Side-chain swaps in a nanobody against a BspA family surface protein

The starting design was a 123-residue nanobody, modelled with its three binding loops (CDRs) and part of its framework against a bacterial BspA family leucine-rich repeat surface protein. All structures and outcomes here were computed, and none was measured.

Target sequence: MKHKPTNVFELKELVRNEKINLGDIDTSNVGSFGLLFQNSTRKDFSGIETWGTSNVTYMVGTFSGAKHFNQDISSWDVSNVFEMSNMFLDADSFNQVVKWLGCS

Starting nanobody: QVQLQESGGGLVQAGGSLRLSCTASGRTSSIKVMGWFRQAPGKEREFVATVFWDVGVTDYADSVKGRFTISRDNAKNTVYLQMNSLKPEDTAVYYCAALAFDGSDSAELEDYWGQGTQVTVSS

Computed backbone of the complex, before any changes:
């Protein structure tokens, strides 16, 4: 892995750069994914499924308005996330069953 | 379309305290995250602290946990960094940063940066 951001500002800068493969980012030191891909125009999300998320506590709006996002992220560890409202709001291409999103 | 202006930097002795302020102007309703970064001579810019503007969720670099506190005053469009137990290693230019919409709510968040304020901690 080539990149080891420690905060949402650094991580957002990396993910906006479509020359960077998301699988080359070590997210294990990032505490929040809030608004990370909000309204993102990124088309290739391959590698995001490999992200280490066990230290993430906040995911509100992570993919809100991310028109092309449709990656399976069921592998993510969300056990420490206390809020994830609107993660996929207006994510027009999103069509995955994500097991950790509550369905009762 | 957001302008950030830092203040409160200066010279302080080790063990002392300093409070930085950063006031936003322009399209301040578009701000979603604010934070502090610092850059010492010859080093890369390093993360200090962030706060999510609407809900007040904070995050800190390990090197400042327990000594620095980020807070915000939404009514004044101002974020603060309270720095206690200062060390010579905290000497740096401190930059305020924001993530905000540039234009419509359908645009990606853009980063905005202040000009920086010098903090010097003498031994």
């Amino acid at each position: 892995m080539k990149h080891k951001p420690t905060n949402v500002f650094e991580l957002k800068e990396l993910v906006r750069n479509e020359k960077i493969n998301l699988g080359d980012i070590d997210t294990s030191n990032v505490g929040s994914f809030g608004l990370l891909f909000q309204n993102s125009t990124r088309k290739d999300f391959s590698g995001i499924e490999t992200w280490g998320t066990s230290n993430v506590t906040y995911m509100v709006g992570t993919f809100s308005g991310a028109k092309h996002f449709n990656q399976d992220i069921s592998s993510w560890d969300v056990s420490n996330v206390f809020e994830m409202s609107n993660m996929f709001l207006d994510a027009d291409s999103f069509n995955q069953v994500v097991k950790w999103l509550g369905c009762s | 379309q957001v302008q950030l202006q830092e203040s409160g930097g200066g010279l302080v002795q080790a063990g002392g305290s300093l409070r930085l302020s950063c006031t936003a102007s322009g399209r301040t309703s578009s701000i979603k995250v604010m934070g502090w970064f610092r850059q010492a001579p010859g080093k890369e810019r390093e993360f200090v602290a962030t706060v999510f503007w609407d809900v007040g969720v904070t995050d800190y670099a390990d090197s400042v946990k327990g000594r620095f506190t980020i807070s915000r005053d939404n009514a004044k469009n101002t974020v603060y960094l309270q720095m206690n137990s200062l060390k010579p290693e905290d000497t740096a230019v401190y930059y305020c940063a924001a993530l905000a919409f540039d234009g419509s709510d359908s645009a990606e968040l853009e980063d905005y940066w202040g000009q920086g304020t010098q903090v010097t901690v003498s031994s």

Residues are numbered sequentially along each chain, not by an antibody scheme. The binder's Val33, Phe37, Thr50, Ala97 and Leu99 surrounded Phe9 on a target helix. CDR2 lay against target loops bearing Ser32, Gly34 and Tyr58, while CDR3 met the helix's Lys12 and Arg16 and the target loop around Asn39. This was the first working design, the best so far, on which swaps were made and against which they were judged.

Round 1 tried L99Y in CDR3, which scored far below the working design. Leucine had rested against the target's Phe9 and Lys12, and with tyrosine no reliable complex emerged. The larger, rigid ring may not have fitted there.

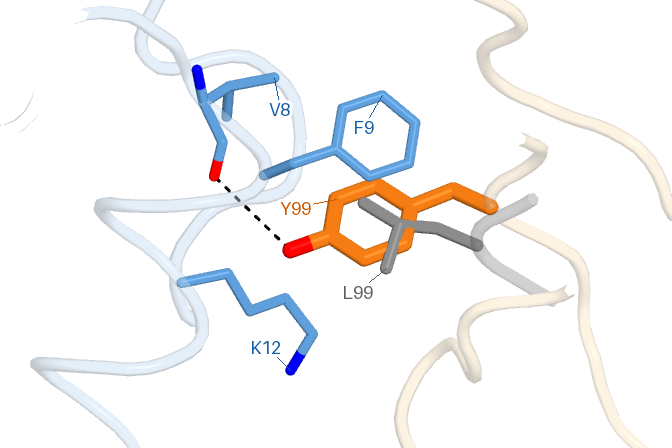
L99Y, with the old side chain in gray, the new one in orange, and target Val8, Phe9 and Lys12 in blue. The close-ups each come from a single predicted structure, whose polar contacts are dashed; only those that persist from model to model count as bonds in the text.

Round 2 combined G35R in CDR1 with S106D and A107G in CDR3, and predicted affinity decreased sharply. Gly35 had grazed target Phe9, Ser106 had grazed target Asn39, and Ala107 had hydrogen-bonded to Asn39 through its backbone. The variant could not be placed with confidence. Crowding by arginine or a loosened loop could have been responsible.

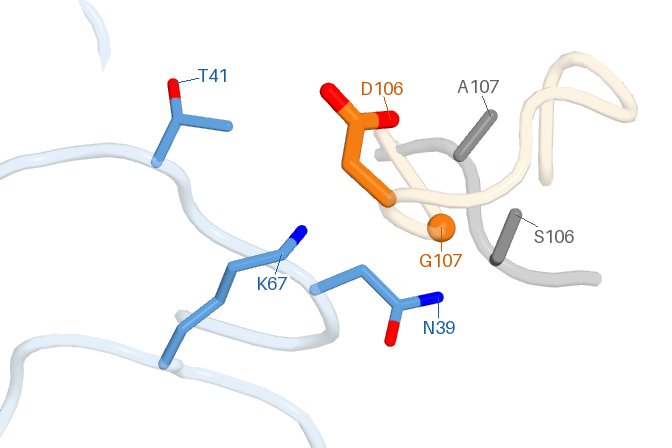
S106D and A107G, overlaid on the working design's pose, near target Asn39, Thr41 and Lys67.

In round 3, the CDR3 swap E108N was predicted to diminish binding. Glutamate had formed salt bridges with target Lys12 and Arg16 and hydrogen bonds to Thr41. Asparagine kept no stable contact, probably for lack of both charge and reach, and binder Asp105 also lost its backbone hydrogen bond to target Asn39.

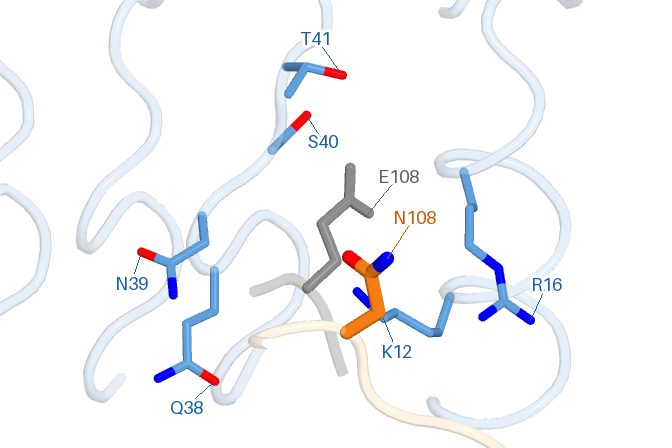
E108N among target Lys12, Arg16, Asn39 and Thr41.

With L99V in round 4, the nanobody was predicted to bind much more weakly. Its position on the target became uncertain. Valine is hydrophobic like leucine, but is shorter and branches nearer the backbone, so it may have left a gap beside target Phe9 and Lys12.

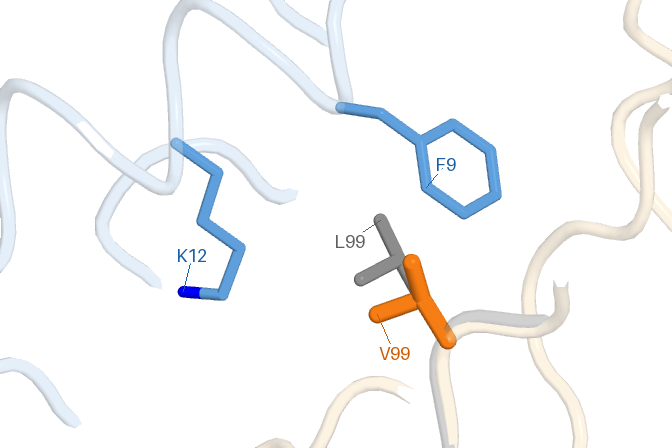
L99V, overlaid on the working design's pose, beside target Phe9 and Lys12.

Round 5 made V33Q in CDR1, and predicted affinity fell steeply. Valine had touched target Phe9, whereas the glutamine variant gave no dependable arrangement. A polar amide was plausibly a poor partner for that aromatic ring.

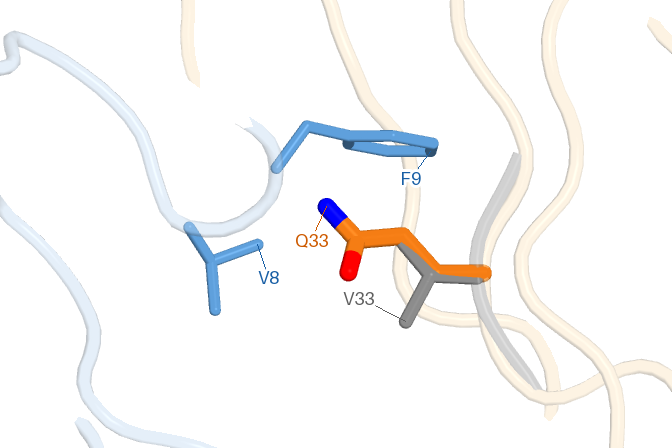
V33Q, overlaid on the working design's pose, beside target Val8 and Phe9.

Round 6 paired V55M in CDR2 with A107S in CDR3 and scored above the working design. The longer Met55 kept valine's contact with target Tyr58 and also reached Glu83, while Ser107 preserved the backbone hydrogen bond to target Asn39. Binder Phe52 gained contact with target Val8. The broader CDR2 contact may have helped, though neither swap was tested alone. Both were carried forward.

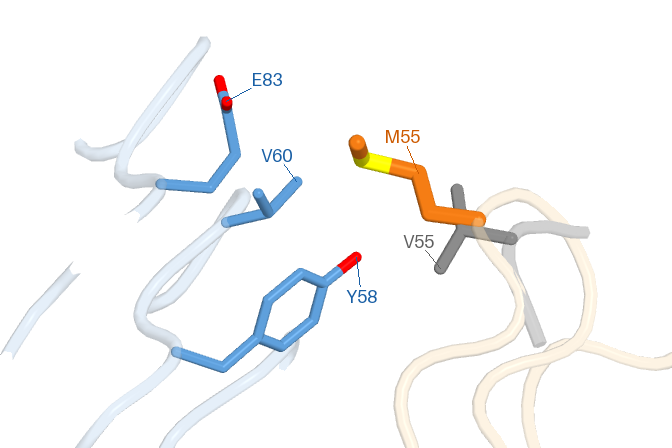
V55M near target Tyr58, Val60 and Glu83.

Round 7 brought together F52Y in CDR2 and L99E and E110G in CDR3, a set predicted to diminish binding greatly. Phe52 had lain against target Val8, Ser32, Gly34 and Tyr58, Leu99 had touched target Phe9, and Glu110 had paired with target Arg16. No credible complex remained. A charge beside Phe9 was one plausible cause, but the swaps could not be separated.

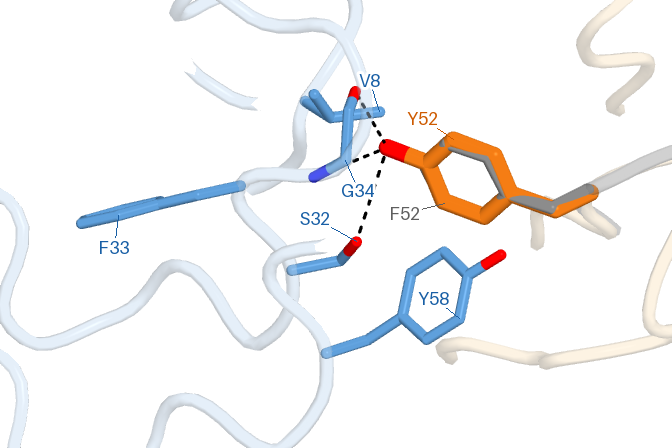
F52Y among target Val8, Ser32, Gly34 and Tyr58.

In round 8, E108I and E110Q decreased predicted affinity by a large margin. Glu108 had formed salt bridges with target Lys12 and Arg16, and Glu110 with Arg16, but the neutral replacements only brushed that arginine. Binder Asp105 and Ser107 also lost their backbone bonds to target Asn39, suggesting that this stretch of CDR3 had lost its anchor.

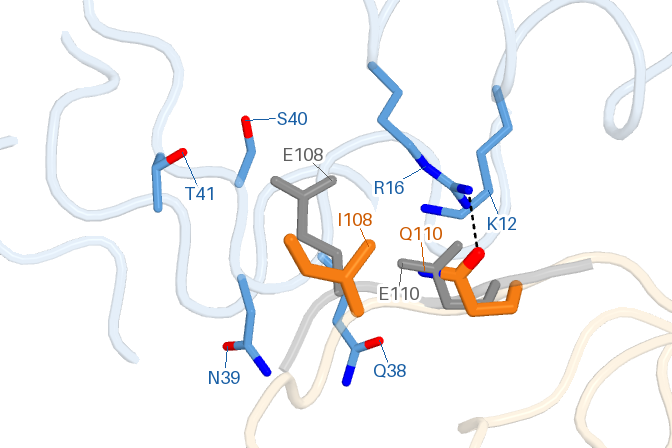
E108I and E110Q near target Lys12, Arg16, Asn39 and Thr41.

Round 9 tried D59M in CDR2 with S106G and L109M in CDR3, and scored far below the working design. Met59 settled against target Gly31 and Ser32, which aspartate had only skimmed. Gly106, like serine, hardly met target Asn39, and Met109 kept leucine's contact with target Leu35 while adding a backbone bond to Arg16. These contacts did not explain the loss.

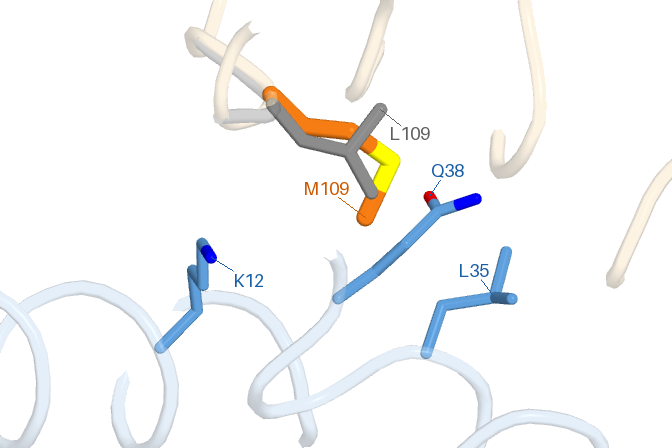
L109M beside target Lys12, Leu35 and Gln38.

Round 10 tested F52Y alone, and it was predicted to boost binding. The ring stayed against target Ser32, Gly34 and Tyr58, gave up Val8, and gained hydrogen bonds to Ser32 and the Gly34 backbone. Tyrosine's hydroxyl appeared to suit the polar groups along this loop. The swap joined the working design, a reminder that a useful change can hide in a poor combination, as in round 7.

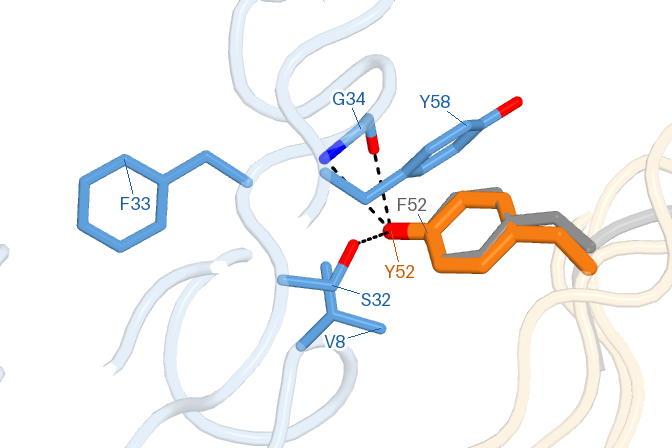
F52Y beside target Ser32, Phe33, Gly34 and Tyr58.

Y52E and L109Y followed in round 11, giving a variant predicted to bind far more weakly. Tyr52 had held the target's Ser32 loop and Leu109 had leaned on target Lys12 and Leu35, but now no trustworthy pose was found. Losing a ring at 52, adding one at 109, or both may have spoiled the fit.

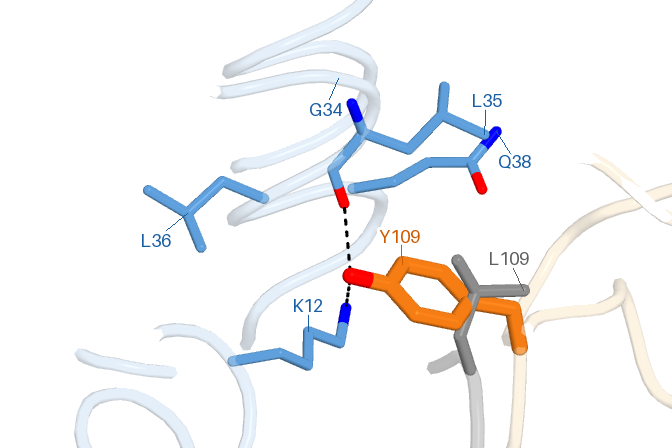
L109Y near target Lys12, Leu35 and Gln38.

Round 12 made the single swap L109I, and predicted affinity decreased markedly. Isoleucine retained the contact with target Lys12 and the backbone bond to Arg16 but let go of Leu35. The target's Arg16 switched its salt bridge from binder Glu108 to Asp111, and binder Leu99 parted from target Lys12. Merely moving a branch point seemed enough to disturb the neighboring residues.

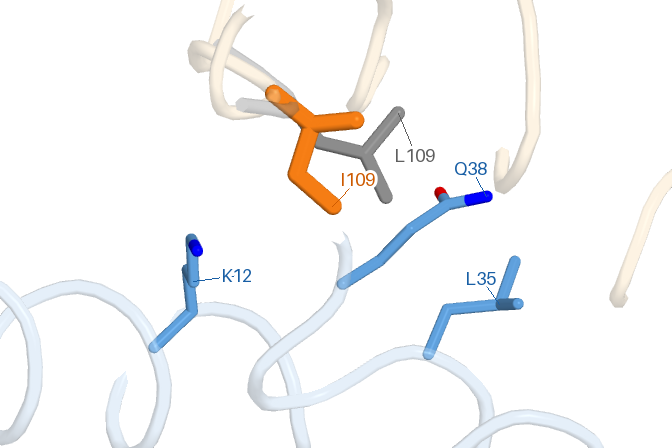
L109I beside target Lys12, Leu35 and Gln38.

In round 13, E110K scored about level with the working design. The salt bridge to target Arg16 gave way to a glancing contact, and target Lys12 lay against binder Glu108 instead of Leu99 and Leu109. Tolerance of a reversed charge implied that the Glu110 bridge mattered little, and that round 8 had suffered mainly at position 108. The swap was not kept.

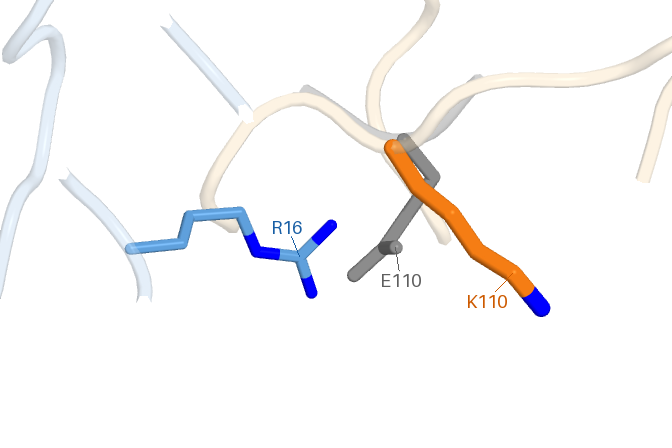
E110K beside target Arg16.

Round 14 joined L99M to L109I, and the pair was predicted to diminish binding. Met99 kept target Phe9 and Lys12 and added Val8. Ile109 again left target Leu35, though its backbone gained a bond to Gln38. Binder Glu108 ceded its salt bridge with target Lys12 to binder Asp111 and lost its bond to the target's Thr41 backbone. The setback was smaller than with L109I alone, so the flexible methionine may have partly compensated.

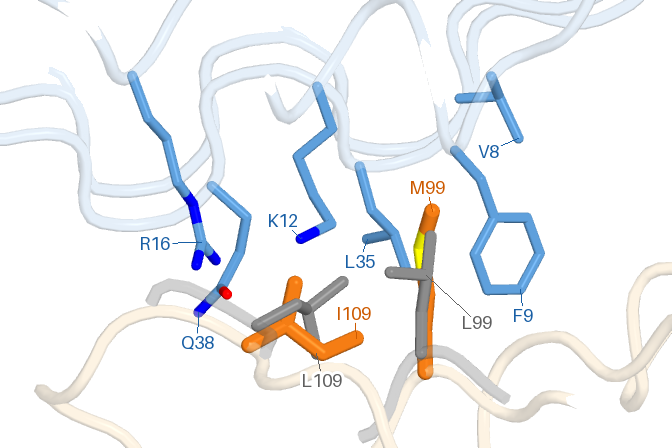
L99M and L109I among target Val8, Phe9, Lys12, Arg16 and Leu35.

Round 15 changed all three loops with V33I, D59M and F101A, and predicted affinity increased. Ile33 extended valine's contact with target Phe9 to Val8, and Met59 covered target Ser32 as well as Gly31. Ala101 gave up phenylalanine's contact with target Gln38, Leu109 drew away from target Lys12 and Leu35, and Glu108 lost its bond to the target's Thr41 backbone while closing on Lys12. Added nonpolar contact may have outweighed the losses, but no single swap could be credited. All three entered the working design.

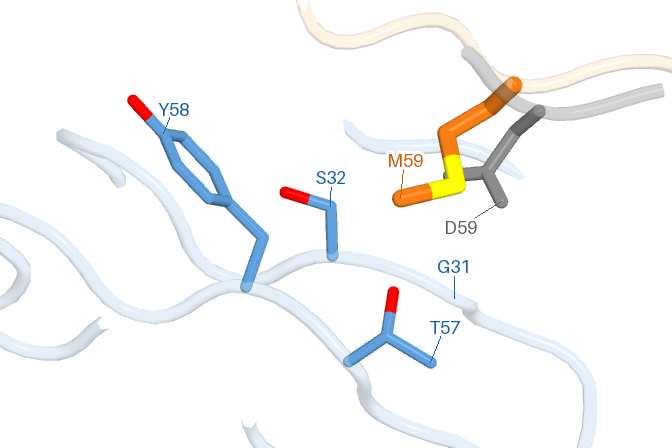
D59M near target Gly31, Ser32, Thr57 and Tyr58.

Round 16 restored the original CDR2 through Y52F, M55V and M59D, and scored far below the working design. Phe52 kept the ring contacts but not the hydrogen bonds to target Ser32 and Gly34. Val55 still met target Tyr58, while Asp59 only skimmed target Thr6 and Gly31. This supported the CDR2 changes as a group.

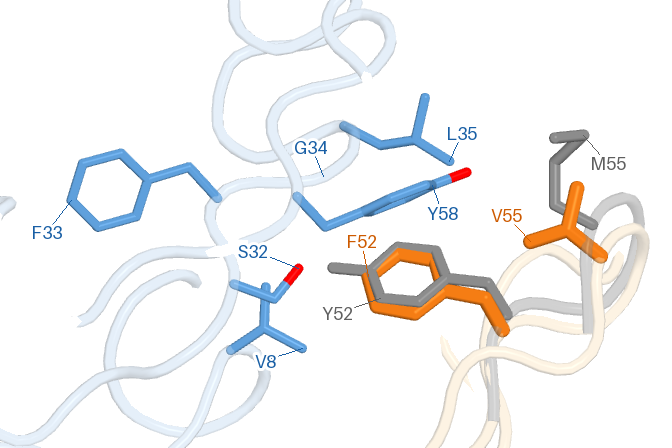
Y52F and M55V near target Ser32, Gly34 and Tyr58.

With Y52D and S107G in round 17, the design was predicted to bind much more weakly. Asp52 touched and hydrogen-bonded to target Tyr58 but no longer reached Ser32 or Gly34, and binder Ile33 lost target Val8. Gly107 kept the backbone bond to target Asn39. Aspartate was probably too short to replace tyrosine, though glycine's flexibility may also have cost something.

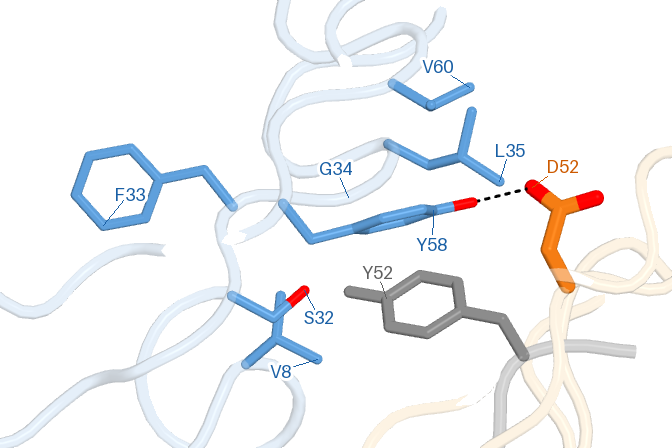
Y52D among target Val8, Ser32, Gly34 and Tyr58.

Round 18 combined Y52D, L99S and E110Q, and predicted affinity dropped steeply. Tyr52 had bonded to the target's Ser32 loop and Leu99 had touched target Phe9, whereas Glu110 by then scarcely met target Arg16. The variant had no convincing bound position, likely because small polar side chains had replaced the ring and the leucine.

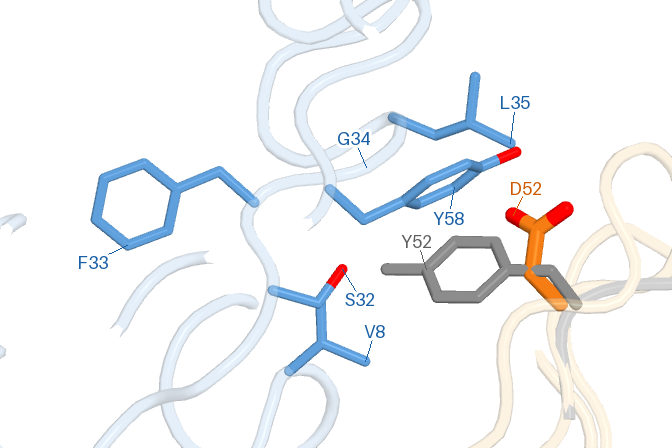
Y52D, overlaid on the working design's pose, near target Ser32, Gly34 and Tyr58.

The best design overall came from round 15 and carried V33I, F52Y, V55M, D59M, F101A and A107S. It scored far above the start, and its interface was predicted with confidence.

Final nanobody: QVQLQESGGGLVQAGGSLRLSCTASGRTSSIKIMGWFRQAPGKEREFVATVYWDMGVTMYADSVKGRFTISRDNAKNTVYLQMNSLKPEDTAVYYCAALAADGSDSSELEDYWGQGTQVTVSS

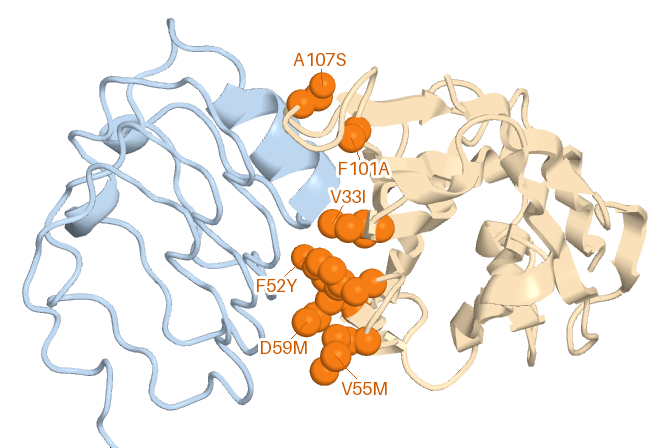
The whole final complex, with the target in pale blue, the binder in pale orange and the side chains that differ from the start as orange spheres.

Around the target's Phe9, the predictions favored a close, largely nonpolar enclosure, formed by binder Ile33, Phe37, Thr50, Ala97 and Leu99. Valine or isoleucine served at 33 and leucine at 99. Glutamine at 33 and tyrosine or valine at 99 were strongly disfavored, as were combinations placing glutamate or serine at 99.

Against the target's Ser32 loop and Tyr58, they favored tyrosine at binder position 52, which supplied both a ring and hydrogen bonds and was the only gain traced to a single swap. Methionines at 55 and 59 were supported only within combinations, and every variant with an acid at 52 fared badly.

In CDR3, the predictions favored glutamate at 108, facing the target's basic Lys12 and Arg16, leucine rather than isoleucine at 109, and a backbone at 105 and 107 placed to hydrogen-bond with target Asn39. The acid at binder position 110 and the ring at 101 appeared dispensable, whereas neutralizing 108 was a change to avoid.